Designing a nanobody against a bacterial head-tail adaptor protein

The target was a bacterial head-tail adaptor protein, possibly a single domain of it: MKSRFSRYNDGMLYVCEQRQQDTDFSAVKNARSMKDLNKILKLAYEERSKRDEDIQFAESIGRSLSMKVKTRSNEKVDSTKKITIGDKLYSIINIDHDRTAKEMYLYLEEERTIK

The starting nanobody was: QVQLVESGGGLVQAGGSLRLSCTASGRTSSIYAMAWFRQAPGKEREFLATVAWSDGKTYYMDSVKGRFTISRDKGKNTVYLQMDSLKPEDTAVYYCTAVTRGRYLILYWGQGTQVTVSS

Folding the sequences together gives this model.
């Protein structure tokens, strides 16, 4: 289905940075709650099926692919950011930009449920 | 842009050991991680272990943890898989992979090397 209503209609995600309130150790720690995150961007997304090569890519760098989503491209999103969808926190395994379609795929690894 | 050549496969008795090597050539300065997969006849390809190129951190699937050890030699652009306590069910083609970092991450595959474990 390629209609306007089928694009990015699976919900909203937030692109987040961790608050810089802790020592260097906190730079490697995952957030425990929403108050540890600075939401910098809100994007509509569409969930996409994981392909075998997507799973194998994640595994080859020691990661586990939880979710694959498509959004409009945004240059503020890079692999240092975190993603929240509902009460779940995700790290970014990889980003694949489709420059022609002005879309991007985010390959996400679930870190935890946050409150 | 990156070529991977596995070696060290062969026939080994159950309980034995084997060491696989995989050497990267081409644009190797951007290697981010190298890993091993295997595929037994009629089965899906299975991830085994990976090693981060810069700091040497490793991750293993539970099925091989304790029996297999991944390591790397940055100077030789080579990753190794030491396989101990081999079982007939370890019989498979073993594939090396590398992920390179440029504008984006790219996964490369080797041609595979056969390992056969006889009882």
């Amino acid at each position: 289905m390629k209609s306007r209503f089928s694009r990015y209609n699976d919900g909203m995600l937030y692109v987040c940075e961790q608050r810089q309130q802790d020592t260097d150790f906190s730079a490697v720690k995952n957030a425990r709650s929403m108050k540890d995150l600075n939401k910098i961007l809100k994007l509509a997304y569409e969930e996409r099926s994981k392909r075998d090569e997507d799973i194998q890519f994640a595994e080859s760098i020691g990661r586990s692919l939880s979710m694959k989503v498509k959004t409009r491209s945004n240059e503020k999103v890079d692999s240092t950011k975190k993603i929240t969808i509902g009460d779940k926190l995700y790290s970014i395994i990889n980003i694949d930009h489709d420059r022609t379609a002005k879309e991007m795929y985010l390959y996400l690894e679930e870190e935890r449920t946050i409150k | 842009q990156v070529q991977l050549v596995e070696s060290g496969g062969g026939l080994v008795q159950a309980g034995g050991s084997l060491r696989l090597s995989c050497t990267a050539s081409g644009r190797t300065s951007s290697i981010y991680a190298m890993a091993w997969f295997r595929q037994a006849p009629g089965k899906e390809r299975e991830f085994l272990a990976t090693v981060a190129w810069s700091d040497g951190k490793t991750y293993y699937m539970d099925s091989v943890k304790g029996r297999f050890t991944i390591s790397r030699d940055k100077g030789k652009n080579t990753v190794y898989l030491q396989m101990d306590s081999l079982k007939p069910e370890d019989t498979a083609v073993y594939y090396c992979t590398a992920v390179t970092r440029g504008r984006y991450l790219i996964l490369y595959w080797g041609q595979g090397t056969q390992v056969t474990v006889s009882s």

All structures and binding outcomes described here were computed by a model, and none was measured in an experiment.

The first mutant changed binder Leu105 to Met in CDR3 (residues are numbered sequentially along each chain). Predicted affinity increased, and this design became the current lead. Leucine had rested against target Phe57 and Asn94, whereas methionine kept only Phe57. Its flexible, unbranched chain may have fitted the aromatic ring better, although the contacts alone did not explain the gain.

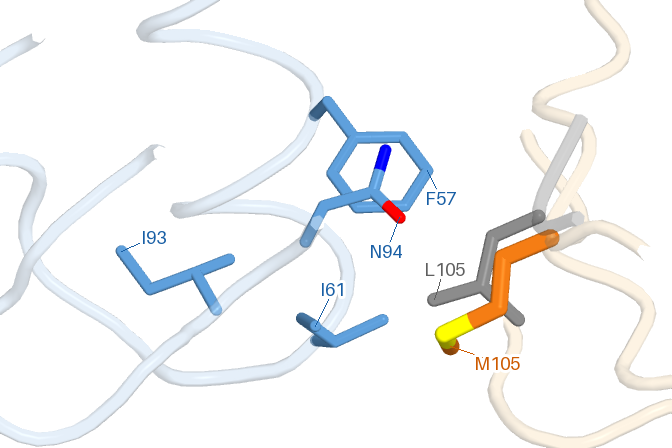
Binder Leu105 to Met, with the old side chain in gray, the new one in orange, and target Phe57, Ile61, Ile93 and Asn94 in blue. These views use one predicted model apiece and draw its polar contacts as dashes; the discussion ignores those that don't recur across predictions.

At the same position, Met105 to Tyr made predicted binding far weaker. Methionine had lain against target Phe57, but with tyrosine the nanobody could not be placed reliably. The rigid ring was perhaps hard to accommodate among the neighbors it had in this particular design. Met105 stayed.

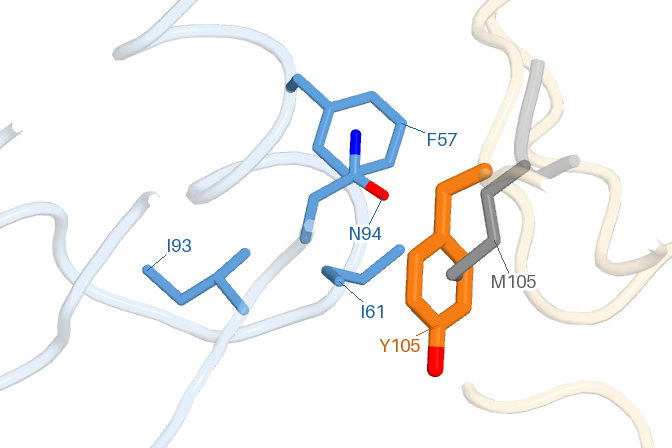
Binder Met105 to Tyr, overlaid on the earlier pose, with target Phe57, Ile61, Ile93 and Asn94.

Two CDR1 swaps came together, Tyr32 to Gly and Ala33 to Leu, and the mutant was far inferior by the score. Both original residues had touched target Ile61, and no dependable complex emerged without them. Glycine may have removed useful surface, or leucine may have crowded the site, but the effects could not be separated.

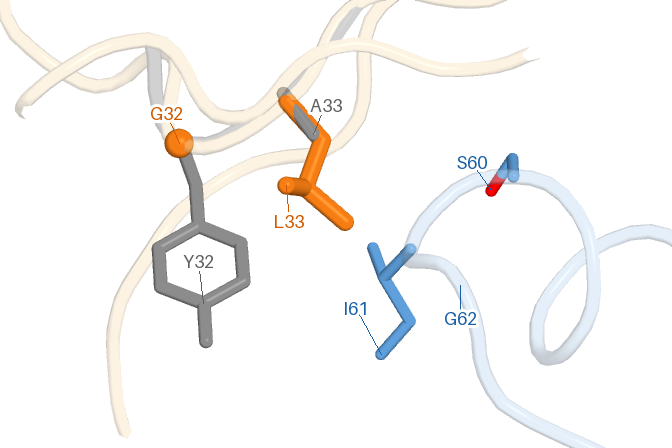
Binder Tyr32 to Gly and Ala33 to Leu, overlaid on the earlier pose, with target Ser60, Ile61 and Gly62.

Pairing Tyr59 to Trp in CDR2 with Leu107 to Pro in CDR3 made the modelled interaction much weaker. In the current lead, binder Tyr59 grazed target Gly62, and Leu107 lay against target Gln56 and Phe57. The mutant's position on the target was uncertain. Proline restricts the backbone and could have distorted CDR3, though the bulky tryptophan could also have been responsible.

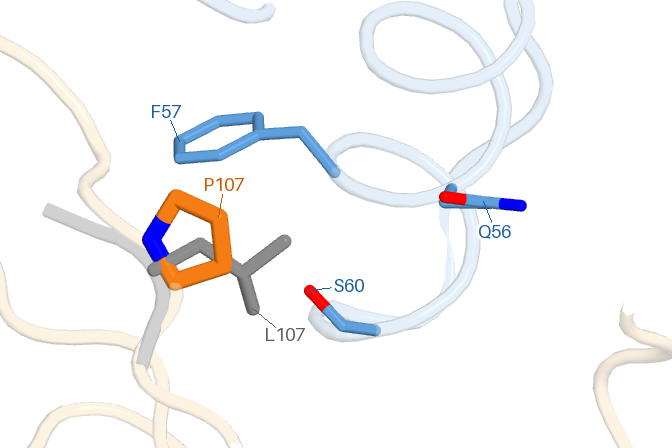
Binder Leu107 to Pro, overlaid on the earlier pose, with target Gln56, Phe57 and Ser60.

The same positions then took Tyr59 to Lys and Leu107 to Met. Predicted binding was stronger, and both swaps joined Met105 in the current lead. Lysine settled against target Gly62, which tyrosine had only brushed, while methionine kept target Gln56 and Phe57 and also reached Ser60. Flexible chains plausibly followed the surface of this target helix and the adjoining loop more closely, but neither swap could be credited alone.

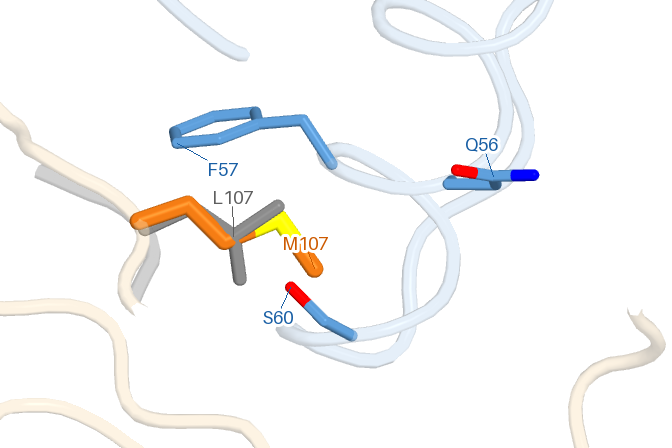
Binder Leu107 to Met, with target Gln56, Phe57 and Ser60.

With Thr50 to Asp in CDR2, predicted affinity decreased sharply. Threonine had pressed against target Ser60 and made a hydrogen bond to its backbone, whereas the aspartate mutant had no trustworthy binding mode. Aspartate lacks threonine's hydroxyl donor and methyl group, and its charge was probably costly to bury. Thr50 was retained.

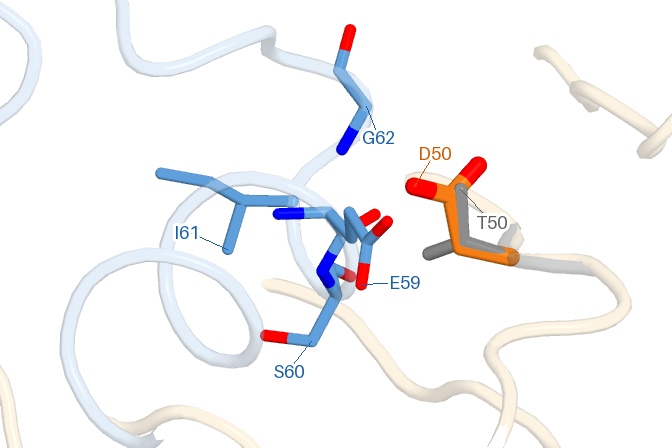
Binder Thr50 to Asp, overlaid on the earlier pose, with target Glu59, Ser60, Ile61 and Gly62.

The mutant carrying Ala35 to Asp in CDR1 was expected to be a far weaker binder. Alanine's methyl group had sat against target Ser60, and after the swap the model found no convincing arrangement of the two proteins. The space there probably had little room for a larger, polar side chain.

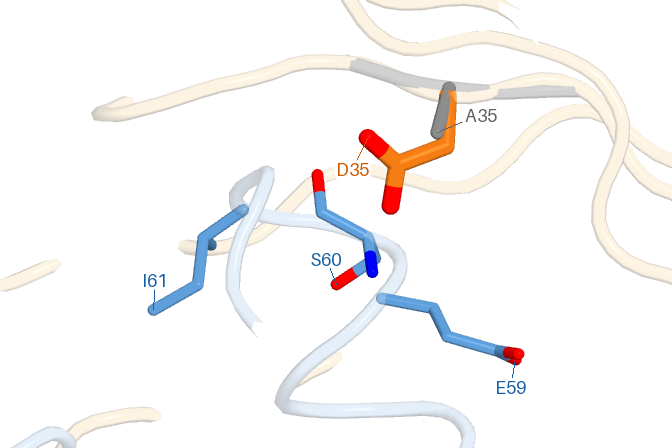
Binder Ala35 to Asp, overlaid on the earlier pose, with target Glu59, Ser60 and Ile61.

Next came Tyr32 to Pro, which was far inferior to the current lead by the score. The tyrosine ring had leaned on target Ile61, and the proline mutant could not be positioned with confidence. Loss of that hydrophobic contact, a change in the shape of CDR1, or both could account for the result.

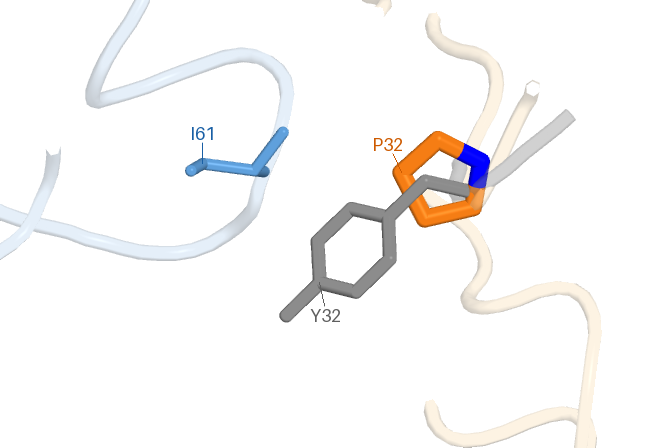
Binder Tyr32 to Pro, overlaid on the earlier pose, with target Ile61.

In CDR3, Arg103 to Lys left predicted affinity about the same, and the swap was not kept. The binder's arginine had stood near target Arg99, placing two positive charges together. Lysine preserved that pairing, so any repulsion presumably remained.

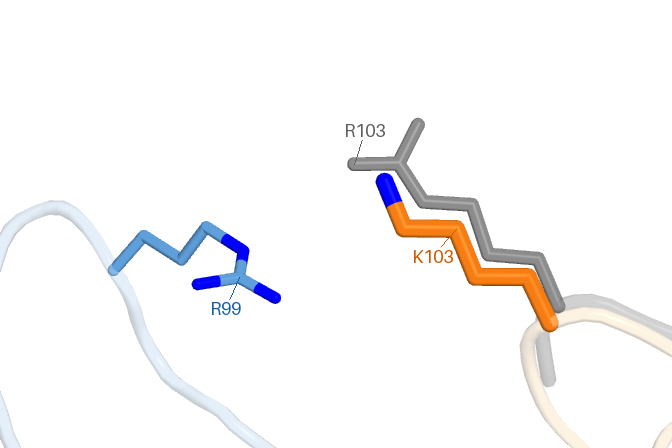
Binder Arg103 to Lys, with target Arg99.

Nearby, Arg101 to Gln made no appreciable difference to predicted binding. Arginine had only skimmed target Ser79, in a loop, and glutamine made no lasting contact. That light touch seemed to contribute little, and the current lead stood.

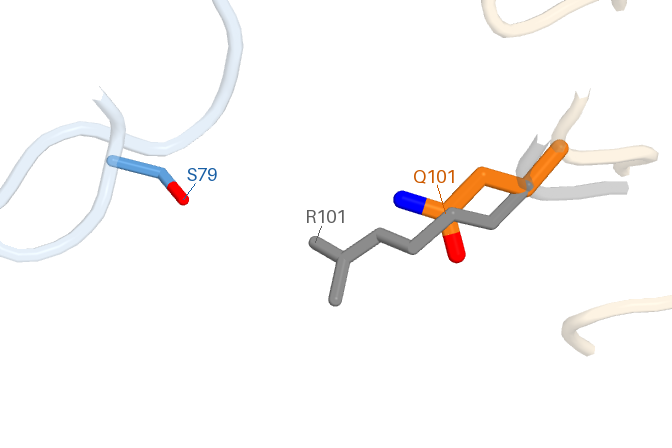
Binder Arg101 to Gln, with target Ser79.

When the swap was binder Val99 to Ile, also in CDR3, the modelled interaction got weaker. Valine had fitted against target Phe57 and Ile61. Isoleucine kept both and added target Ser60, but binder Phe37 and Met107 lost their own contacts with that serine. The extra carbon appeared to gain its contact at the expense of its neighbors, so valine stayed.

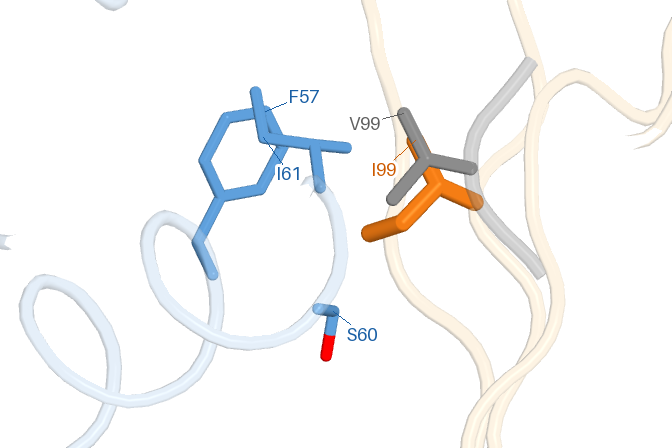
Binder Val99 to Ile, with target Phe57, Ser60 and Ile61.

A mutant combining Lys59 to Tyr with Arg101 to Lys was about level by the score and was not adopted. The restored tyrosine met target Gly62 as lysine had, and Lys101 gave up the faint contact with target Ser79. Elsewhere, binder Tyr104 gained a hydrogen bond to target Arg99, with no net benefit. The tolerance of tyrosine suggested that Met107 had mattered more than Lys59 in their shared gain, although the accompanying swap left this unproven.

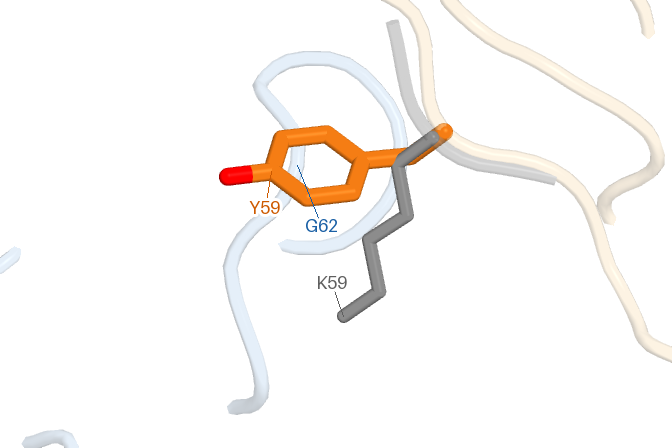
Binder Lys59 to Tyr, with target Gly62.

After Tyr32 to Phe, predicted binding was essentially unchanged. Phenylalanine rested on target Ile61 just as tyrosine had, so the hydroxyl seemed dispensable. Set beside the proline result, this pointed to the ring as the useful part. The current lead kept Tyr32.

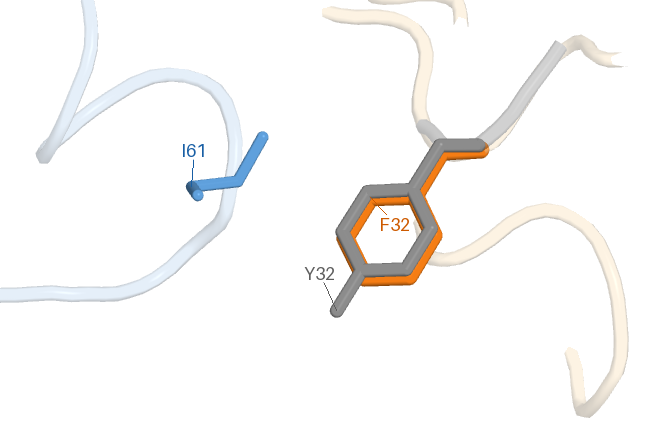
Binder Tyr32 to Phe, with target Ile61.

Met105 to Ser and Met107 to Thr were made together, and predicted affinity decreased greatly. Both methionines had covered target Phe57, with Met107 also touching target Gln56 and Ser60. The mutant gave no reliable complex. Short polar side chains were probably poor partners for the phenyl ring, though the loss could not be divided between them.

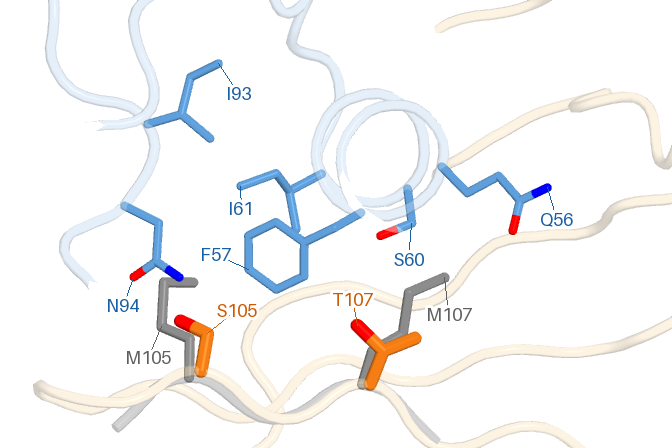
Binder Met105 to Ser and Met107 to Thr, overlaid on the earlier pose, with target residues including Gln56, Phe57, Ser60 and Asn94.

Thr50 to Ser in CDR2, combined with Thr97 to Ile in CDR3, gave much weaker predicted binding. Thr50 had supplied close contact and a backbone hydrogen bond at target Ser60, which Thr97 only just reached. Where the mutant would sit was unclear. Serine retains a hydroxyl but lacks the methyl group, while isoleucine adds bulk, and either change might have spoiled the fit.

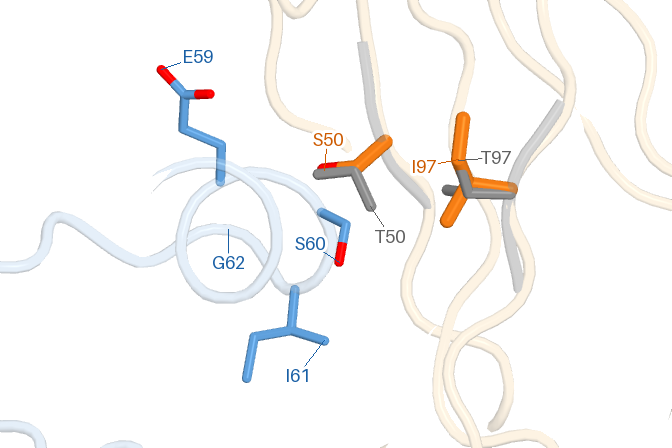
Binder Thr50 to Ser and Thr97 to Ile, overlaid on the earlier pose, with target Glu59, Ser60, Ile61 and Gly62.

With Ala35 to Thr, the modelled interaction became far weaker. Threonine still touched target Ser60 and even added a hydrogen bond to its backbone. However, binder Ala33 came away from target Ile61, and binder Thr50 lost its close packing against Ser60. As with aspartate, the side chain was probably too large, and a new hydrogen bond did not repay the disturbance around it.

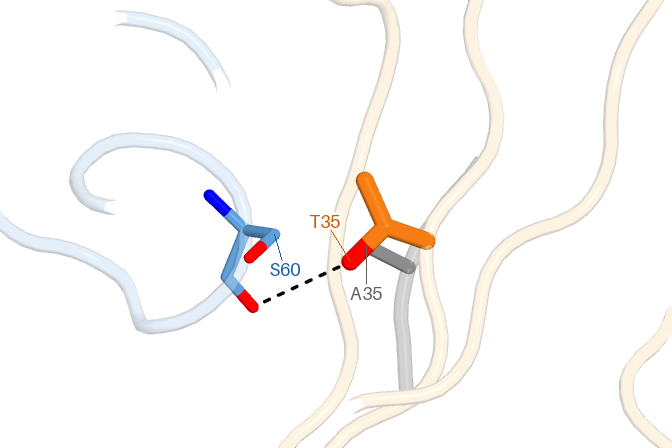
Binder Ala35 to Thr, with target Ser60.

The mutant with Tyr32 to Phe and Ala33 to Tyr was expected to be a much weaker binder. The original pair had contacted target Ile61, but the new pair yielded no credible placement. Because Phe32 alone had been neutral, Tyr33 was the likely cause, presumably because a large ring could not fit where a methyl group had been. The earlier mutant containing Leu33 was consistent with this reading.

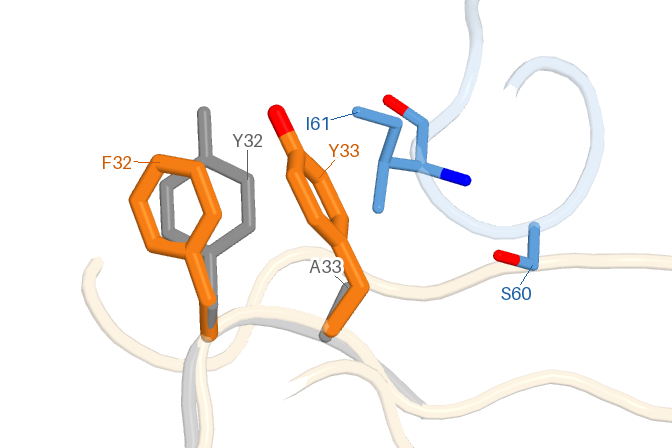
Binder Tyr32 to Phe and Ala33 to Tyr, overlaid on the earlier pose, with target Ser60 and Ile61.

Changing Arg103 to Ile left the design neither superior nor inferior by the score, and arginine stayed. Isoleucine removed the positive charge near target Arg99 but made no persistent contact of its own. The like-charge pairing therefore seemed to have cost little.

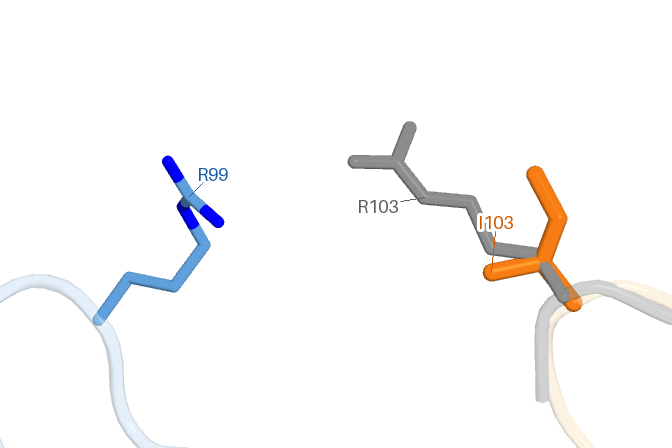
Binder Arg103 to Ile, with target Arg99.

Met105 to Tyr together with Ile106 to Leu left predicted affinity about where it was, and neither swap was kept. Tyrosine held methionine's contact with target Phe57 and added target Asn94, while neither residue at binder position 106 engaged the target steadily. Tyr105 had been very damaging earlier, so its effect seemed to depend on its surroundings. This mutant differed from that one by Lys59 and Met107 as well as Leu106, and the tolerance could not be assigned to any one of them.

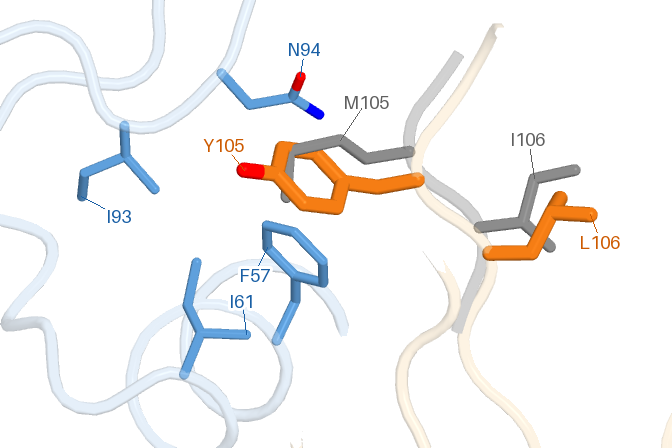
Binder Met105 to Tyr and Ile106 to Leu, with target Phe57, Ile61, Ile93 and Asn94.

The best design overall carried Leu105 to Met, Tyr59 to Lys and Leu107 to Met. Its predicted binding was far stronger than that of the starting nanobody, and its interface was modelled with moderate confidence.

Its sequence was: QVQLVESGGGLVQAGGSLRLSCTASGRTSSIYAMAWFRQAPGKEREFLATVAWSDGKTKYMDSVKGRFTISRDKGKNTVYLQMDSLKPEDTAVYYCTAVTRGRYMIMYWGQGTQVTVSS

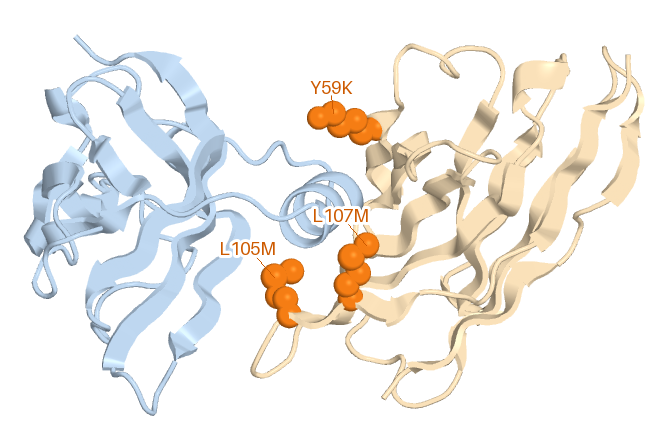
The whole final complex, with the target in pale blue, the binder in pale orange, and side chains that differ from the start as orange spheres.

The predictions favored a binder that fitted closely around the target helix containing Gln56, Phe57, Glu59, Ser60 and Ile61. Target Phe57 was best served by flexible hydrophobic side chains, methionines at binder positions 105 and 107, although tyrosine at 105 did as well in one setting. Binder Val99 spanned target Phe57 and Ile61, and the latter also called for an aromatic ring at binder position 32 and a small alanine at 33. At target Ser60, the preferred partners were binder Ala35 and the hydrogen-bonding Thr50. The binder's framework residues Phe37, Phe47 and Trp109 completed the contact with the helix but were never varied.

At the edges, the predictions accepted lysine or tyrosine at binder position 59 and every swap tried at 101 and 103. They argued against extra bulk at 33, 35 and 99, aspartate at 35 or 50, and proline at 32. On the less certain evidence of paired swaps, they also disfavored proline at 107 and short polar residues at 105 and 107. Above all, they favored preserving the snug fit around target Ser60 and Ile61 over adding a contact that displaced its neighbors.